Scientist: The target is a bacterial cupin type-2 domain-containing protein: MSERDLDSLLAANALAAGENFKVVTLGQTREVSHHVVQIRDREAPHIHKDHDVTVVILRGQGYLMWEKERMDLFAGDILFIPRGAAHYFINTHSGPTVALAIYSPPFDGKDTIPVEQP

The starting design is a 91-residue minibinder: QKELEELSKIVKLMDALQELVPTLELTDEELKIILEKFVKYLKRYFNVESVKLFKSAGEYWIMVKMRTSGFNIILIARFGNPESAEKEKKR

Predicted complex (target, then binder):
């Protein structure tokens, strides 16, 4: 995705004041779905029971927590999180962090299951 | 390019081990030892920033963080345990 295309997408789908995150579905096939995600603050700890996710940081920075490990993430970084892995992201950027999320199989809008932080 | 070749090799090794482990009748201790040796092997022979073995909810997991020019790639992989492998086979 070019810088210009991303700017246009974000302008059309900007987070409202007080909105923590927003997901724009780019499309899907039978086997995968693609989404642009904006996160202002943080996620609650969760798993995806039936979906693997690949995350590409497009803008911003923050860290992912998994099993008490802090993984600092910056623009360009790529992260594969298999189903069942408990994780959450914390934004440390001054504005929202923007990521591409690719789910396999296609995300159903429901497979985000809260867990207790380890 | 060399970085992509290393990533491809690591992914293939991870996939192969994930496929092999459930077919073996390993005790928990035997699985732990094999995974610890695999972690040491990756650290020794590949340009990785970190490789760590974890046990969570009775299952083993490995995280690999690779360094490339300009960015990082992080892979998390589930290896399970002997009891989970037996239960999954019944399906």

How does it sit?

Colleague: The binder's third strand pairs with the target's sheet, with backbone hydrogen bonds from binder Asn72, Ile74 and Ile76 to target Ile78 and Phe80. Its other strands cover target Trp66 and reach the acidic Glu67 and Glu69. All structures and binding effects here are computed estimates, untested by experiment.

Scientist: The first round is p.Phe71Leu/p.Asn72Phe/p.Ile74Pro. Binder Phe71 lies against target Gly76 and Ile78, Asn72 hydrogen-bonds to target Asp77, and Ile74 touches target Met71 and Leu79. What happens?

Colleague: Predicted affinity decreases sharply, with no reliable pose. Proline lacks the amide hydrogen used in strand pairing, which makes it a suspect, though the changes aren't separated.

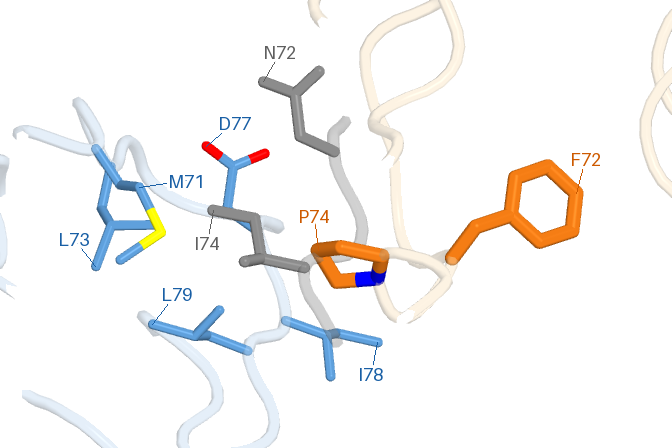
Binder p.Ile74Pro/p.Asn72Phe near target Asp77, Ile78 and Leu79, with old side chains gray, new ones orange and target residues blue. In every panel, a dashed line is a polar contact in that particular model; the discussion ignores those that don't recur across predictions.

Scientist: What about p.Ser50Lys/p.Phe54Ala? Binder Ser50 has no consistent contact, while Phe54 rests on target Trp66, Glu67 and Glu69.

Colleague: That is expected to help greatly, and it becomes the working design. Lys50 forms a salt bridge with target Glu69, and Ala54 still touches target Trp66 and Glu67. Binder Lys52 now reaches target Trp66, and Ile74 target Leu73. Added charge, reduced crowding or both could be responsible.

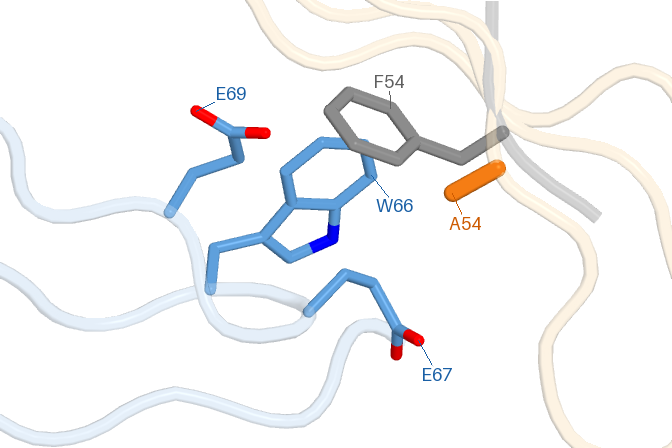
Binder p.Phe54Ala beside target Trp66, Glu67 and Glu69.

Scientist: Next is p.Phe71Tyr/p.Asn72Arg/p.Ile76Leu. Binder Phe71 and Asn72 sit along target Gly76 to Ile78, and Ile76 contacts target Trp66 and Pro82.

Colleague: Predicted affinity decreases steeply. Strand pairing survives, but Tyr71 leaves target Gly76, and Arg72 touches target Phe74 while losing the side-chain hydrogen bond to Asp77. Binder Lys52 also loses its packing, so the fit may shift more widely.

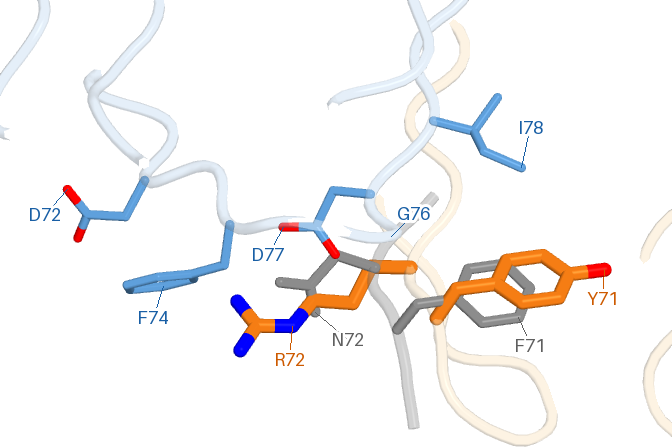
Binder p.Asn72Arg/p.Phe71Tyr near target Phe74, Gly76, Asp77 and Ile78.

Scientist: And p.Ser56His/p.Phe71Ala/p.Arg78Ala? Binder Ser56 hydrogen-bonds to target Glu67, Phe71 covers target Gly76 and Ile78, and Arg78 grazes target Pro82.

Colleague: This is expected to hurt. His56 keeps the hydrogen bond, but Ala71 only brushes the target and Ala78 has no lasting contact. Trimming both ends of the pairing strand may cost useful surface.

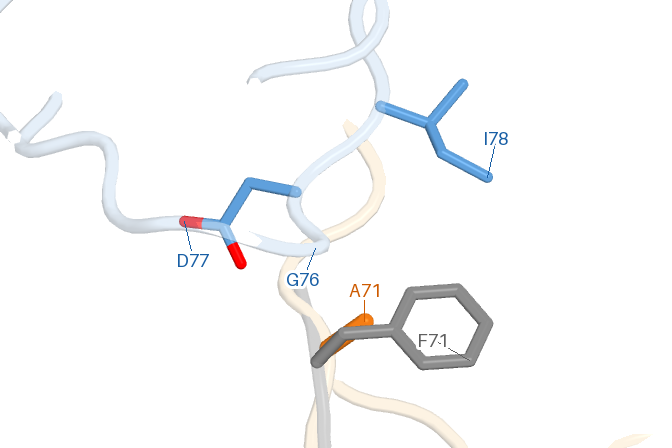
Binder p.Phe71Ala beside target Gly76, Asp77 and Ile78.

Scientist: Consider p.Ala54Arg/p.Asn72Tyr/p.Ile73His. Binder Ala54 touches target Trp66 and Glu67, Asn72 bonds to target Asp77, and Ile73 skims target Ile78.

Colleague: There's a large decrease in predicted affinity, and the binder's placement becomes uncertain. Arginine might crowd the space at 54, but any of these changes could contribute.

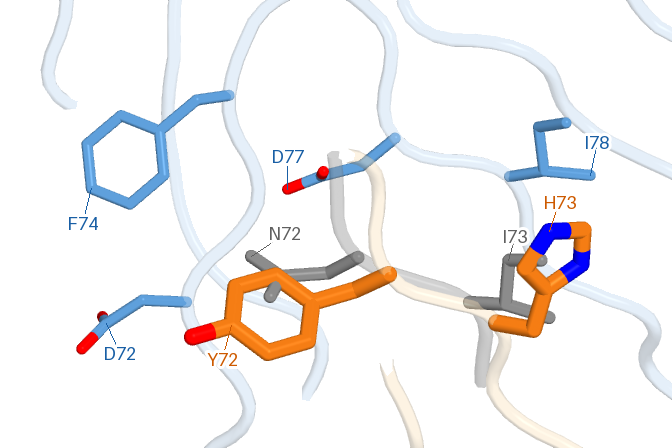
Binder p.Asn72Tyr/p.Ile73His near target Phe74, Asp77 and Ile78.

Scientist: How does p.Ile62Asn/p.Ile74Met fare? Binder Ile62 has marginal contact with target Trp66, whereas Ile74 nestles among target Met71, Leu73 and Leu79.

Colleague: It is expected to hurt badly, and no dependable complex emerges. Both changes remove a beta-branched residue, a kind that favors strands, so the binder's own sheet may suffer.

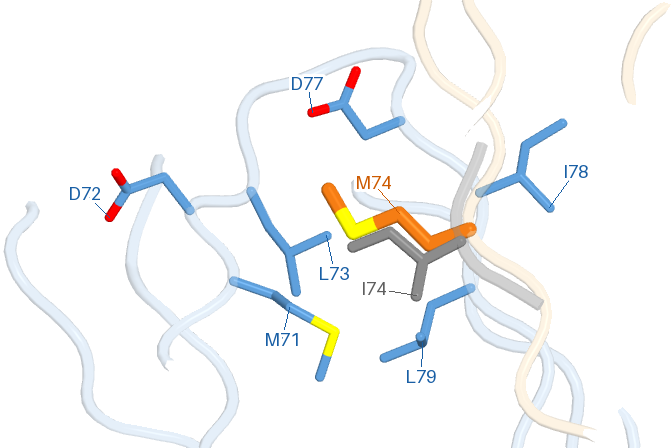
Binder p.Ile74Met near target Met71, Leu73 and Leu79.

Scientist: Then comes p.Lys52Arg/p.Phe71Glu/p.Ile76His. Binder Lys52 touches target Trp66 and pairs with Glu69, Phe71 lies by target Gly76 and Ile78, and Ile76 meets target Trp66 and Pro82.

Colleague: Predicted affinity decreases greatly, without a trustworthy pose. Plausibly histidine is too polar for its hydrophobic site, or glutamate is repelled by nearby target Asp77.

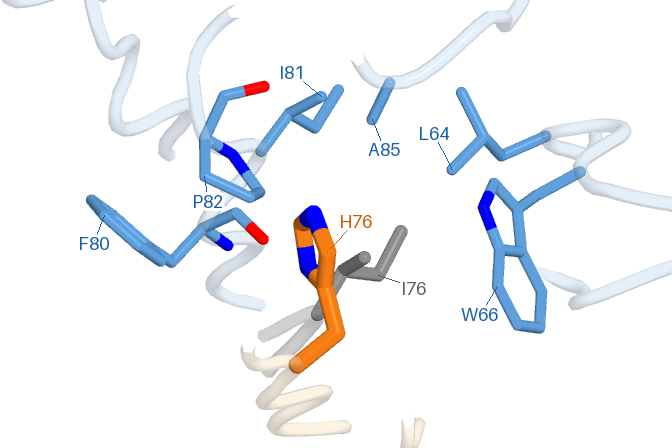
Binder p.Ile76His, laid onto the earlier design's pose, near target Trp66, Phe80 and Pro82.

Scientist: What of p.Met63Tyr/p.Ile73Phe/p.Ile74Trp? Binder Met63 contacts target Trp66 and Met71, Ile73 grazes target Ile78, and Ile74 meets target Met71, Leu73 and Leu79.

Colleague: Together they are expected to hurt. Tyr63 hydrogen-bonds to target Glu69, Phe73 settles against target Ile78, and Trp74 bonds to the backbone of target Asp72. However, binder Lys50 loses its salt bridge, and Lys52 and Ala54 lose some packing. The rings may gain their contacts at their neighbors' expense.

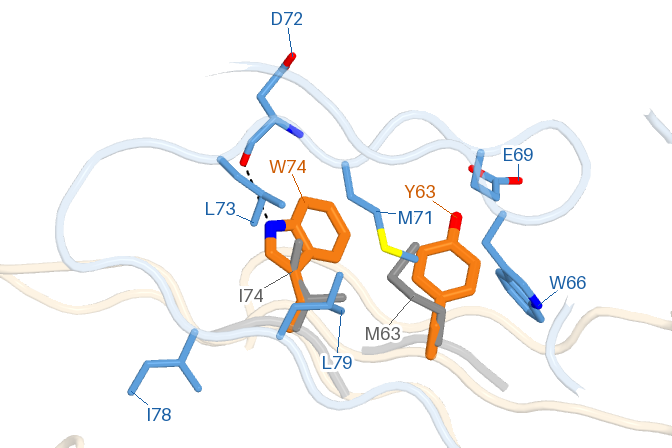
Binder p.Ile74Trp/p.Met63Tyr near target Trp66, Glu69, Met71 and Asp72.

Scientist: Take p.Trp61Val/p.Phe71His/p.Ile76Trp. Binder Trp61 spans target Trp66, Pro82, Gly84 and Ala85, with Ile76 sharing Trp66 and Pro82, and Phe71 covers target Gly76 and Ile78.

Colleague: The decrease in predicted affinity is large, and the pose is unresolved. Moving the bulk from 61 to 76 may leave the target's loop uncovered while crowding the paired strands.

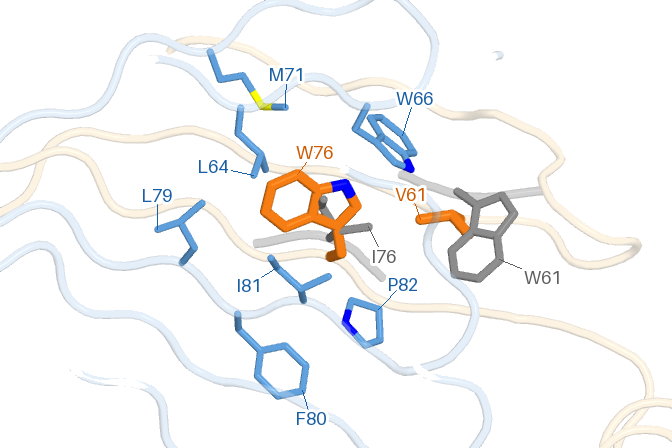
Binder p.Ile76Trp/p.Trp61Val near target Trp66, Phe80 and Pro82.

Scientist: And p.Met63Glu alone, where the methionine touches target Trp66 and Met71?

Colleague: Predicted affinity decreases. Glu63 keeps target Trp66 but loses Met71, and brings negative charge close to target Glu69. Binder Lys52 loses packing too. Repulsion and lost hydrophobic contact probably both count.

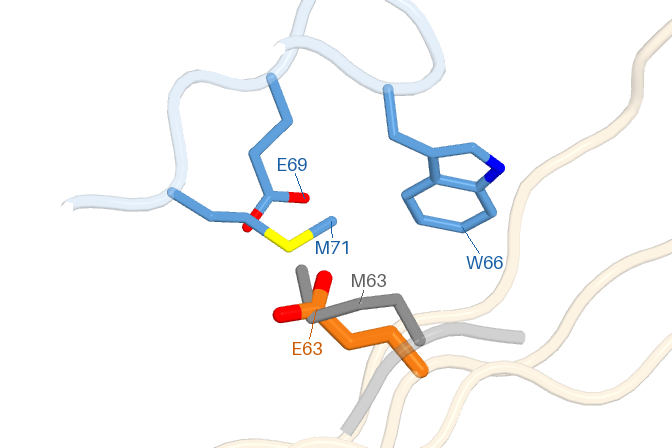
Binder p.Met63Glu beside target Trp66, Glu69 and Met71.

Scientist: This round is p.Ser56Asn/p.Asn72Ser. Binder Ser56 hydrogen-bonds to target Glu67, and the Asn72 side chain to target Asp77.

Colleague: Predicted affinity stays about level, so the working design stands. Asn56 preserves the bond to target Glu67. Ser72 gives up the side-chain contacts but keeps the backbone bonds to target Asp77 and Ile78, which may matter more.

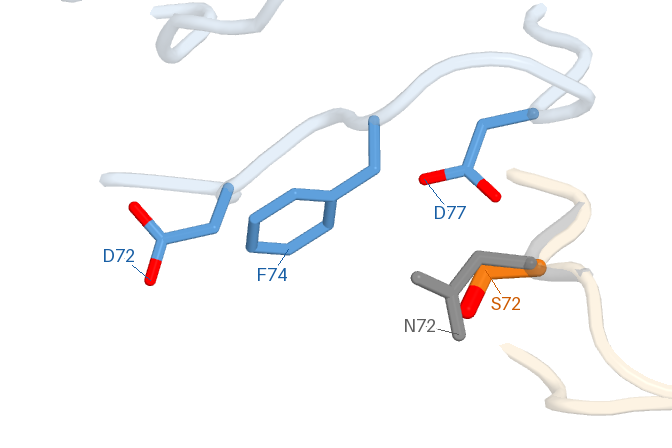
Binder p.Asn72Ser near target Asp72, Phe74 and Asp77.

Scientist: What does p.Asn72Ser do by itself, replacing that same partner of target Asp77?

Colleague: It is expected to make little difference and isn't kept. The backbone bonds persist again, although binder Lys52 slips off target Trp66. The asparagine's side-chain bond appears dispensable.

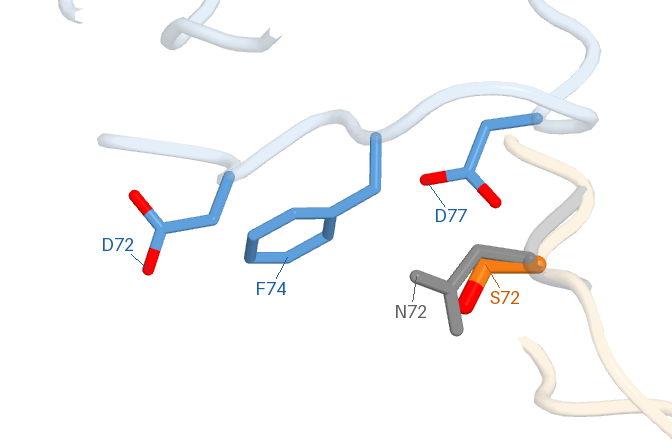
Binder p.Asn72Ser beside target Phe74 and Asp77.

Scientist: How about p.Trp61Phe? The tryptophan lies across target Trp66, Pro82, Gly84 and Ala85.

Colleague: It is expected to help, and it joins the working design. Phe61 keeps all those partners, while binder Arg78 now rests against target Pro82 and Arg83. The smaller ring may let that loop sit closer.

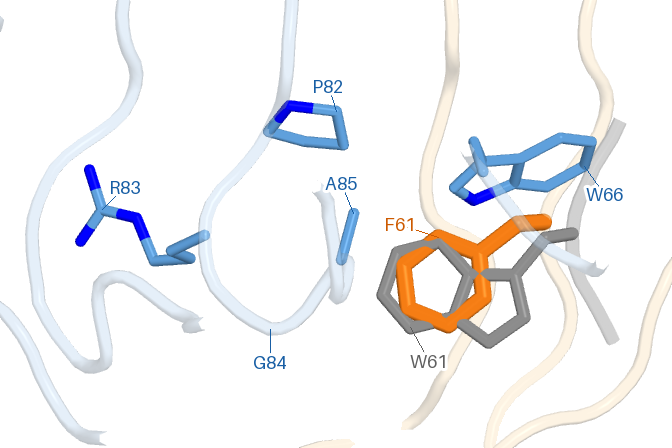
Binder p.Trp61Phe against target Trp66 and the Pro82 to Ala85 loop.

Scientist: Now p.Ala54Ile/p.Phe61Ile. Both binder residues touch target Trp66, with Ala54 also on Glu67 and Phe61 on the Pro82 loop.

Colleague: Predicted affinity decreases drastically, and no convincing pose remains. Isoleucine may be too bulky at 54, or a poor substitute for a flat ring at 61; this pair can't tell us which.

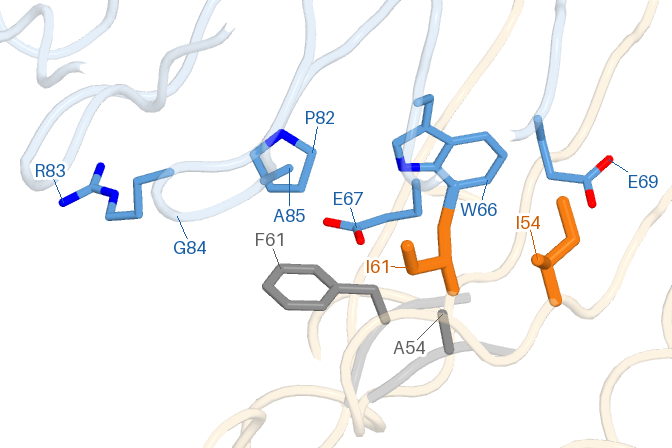
Binder p.Phe61Ile/p.Ala54Ile near target Trp66, Glu67 and Pro82.

Scientist: And p.Lys50Met, at the lysine that forms a salt bridge with target Glu69?

Colleague: Predicted affinity is essentially unchanged, and the lysine stays. Met50 only grazes target Glu69, so the bridge seems to add little, perhaps because binder Lys52 already pairs there. That points indirectly to Ala54 as the source of the earlier gain.

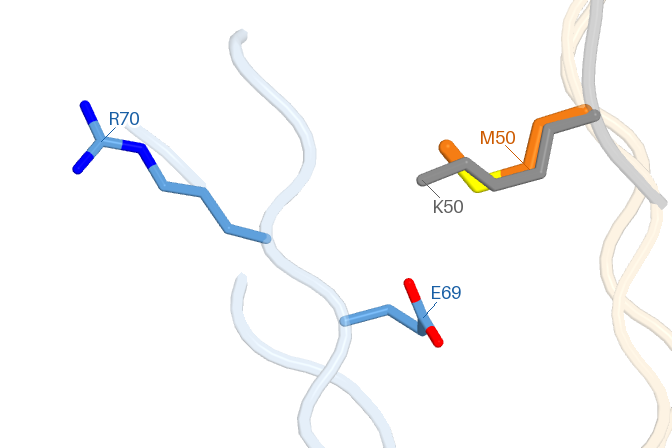
Binder p.Lys50Met near target Glu69 and Arg70.

Scientist: Next, p.Asn72Ser/p.Ile76Val. Binder Asn72 bonds to target Asp77, and Ile76 fits against target Trp66 and Pro82.

Colleague: That is expected to hurt. Val76 keeps the same partners, the strands stay paired, and binder Lys50 even gains a bond to the backbone of target Arg70. Since Ser72 was neutral earlier, valine is the likely cause, perhaps filling the space less well.

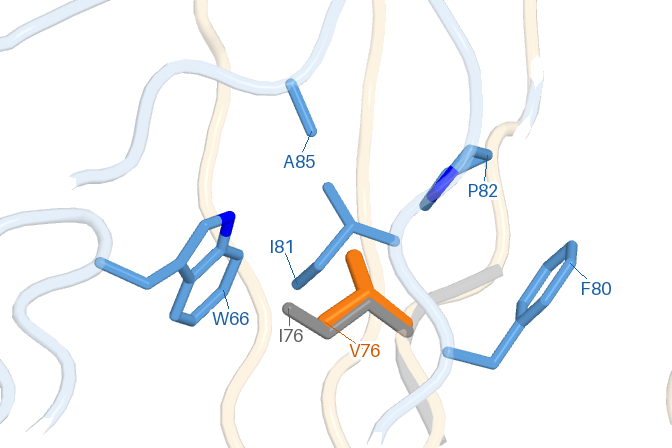
Binder p.Ile76Val beside target Trp66, Phe80 and Pro82.

Scientist: What follows from p.Lys50Gln/p.Phe71Lys/p.Ile73Asn? Binder Lys50 pairs with target Glu69, Phe71 covers target Gly76 and Ile78, and Ile73 brushes target Ile78.

Colleague: A large decrease in predicted affinity. Gln50 hydrogen-bonds to target Glu69, Lys71 bonds to the backbone of target Ala75, and Asn73 still skims target Ile78. The contacts hardly explain so much loss, though asparagine might weaken the pairing strand.

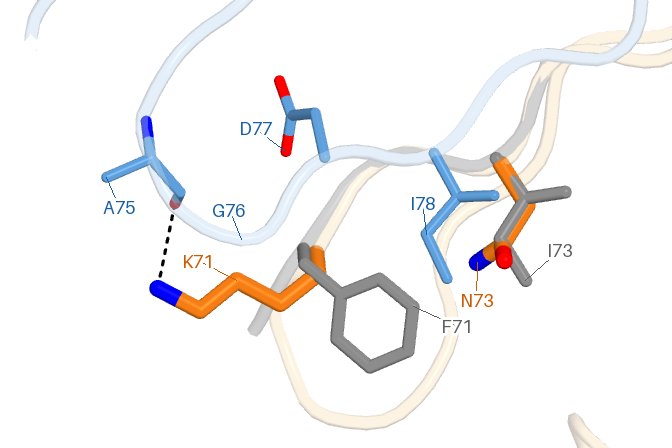
Binder p.Phe71Lys/p.Ile73Asn near target Ala75, Gly76 and Ile78.

Scientist: And p.Ser56Arg/p.Phe71Lys/p.Pro82Ala? Binder Ser56 bonds to target Glu67, Phe71 lies on target Gly76 and Ile78, and the binder's Pro82 sits in a helix without regular target contact.

Colleague: Predicted affinity increases, and all three enter the working design. Arg56 forms a salt bridge with target Glu67 and touches Ala86. Lys71 contacts target Gly76 and bonds to the Ala75 backbone, while binder Ala82 stays clear. Positive charge plausibly suits this acidic face, but the credit can't be divided. Lys71 alone seems unlikely to explain the previous round's loss.

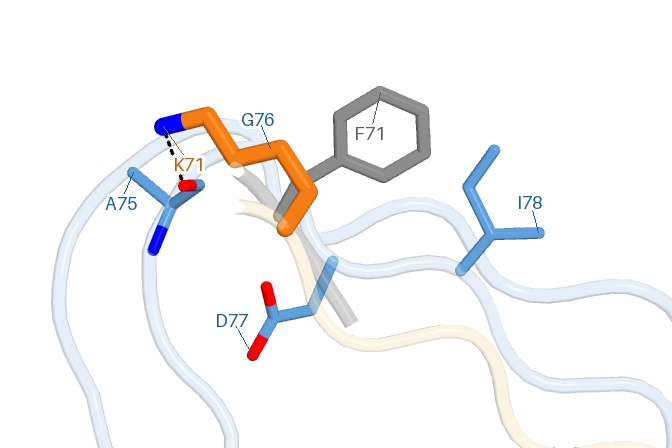
Binder p.Phe71Lys beside target Ala75, Gly76 and Asp77.

Scientist: What about p.Lys9Gln? Binder Lys9 is in the first helix and makes no persistent target contact.

Colleague: It is expected to hurt. Gln9 makes none either, so contacts offer no explanation; overall charge or the binder's fold might be involved.

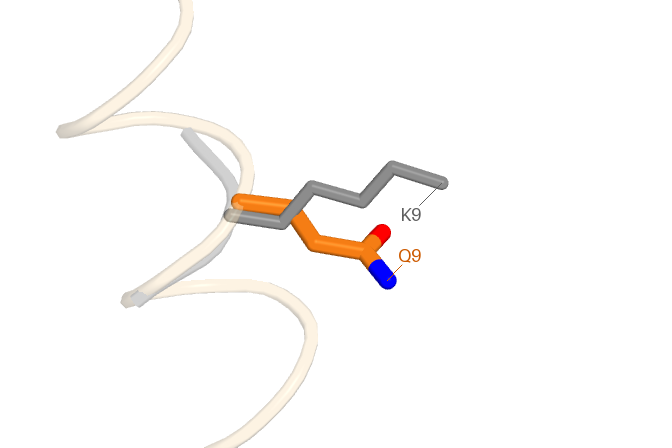
Binder p.Lys9Gln, with no target residue close enough to draw.

Scientist: Which design is best overall?

Colleague: The one carrying p.Ser50Lys/p.Phe54Ala/p.Ser56Arg/p.Trp61Phe/p.Phe71Lys/p.Pro82Ala, with a confidently modeled interface and much higher predicted affinity than the start: QKELEELSKIVKLMDALQELVPTLELTDEELKIILEKFVKYLKRYFNVEKVKLAKRAGEYFIMVKMRTSGKNIILIARFGNAESAEKEKKR

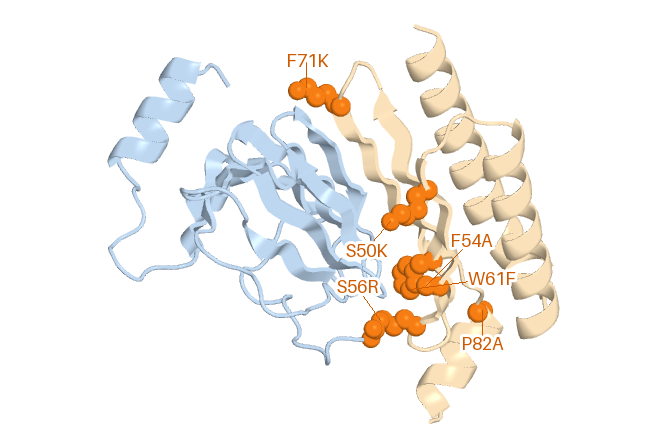
The final complex, with the target pale blue, the binder pale orange and side chains that differ from the start as orange spheres.

Scientist: So what does this target want from a binder?

Colleague: The predictions favor a strand paired with target Ile78 and Phe80 through binder positions 72, 74 and 76, with isoleucine at 74 and 76 and either asparagine or serine at 72. Around target Trp66, they favor a small residue at binder 54, phenylalanine at 61 and methionine at 63. At the edges, they favor positive side chains: binder Lys52 toward target Glu69, Arg56 toward target Glu67 and Lys71 by target Ala75, with the charge at 50 apparently optional.

They disfavor an acid at binder 63, shortening Ile76 and replacing the distant Lys9. Proline in the pairing strand, extra bulk near target Trp66 and loss of the ring at binder 61 also look worth avoiding, though those warnings rest on combined changes.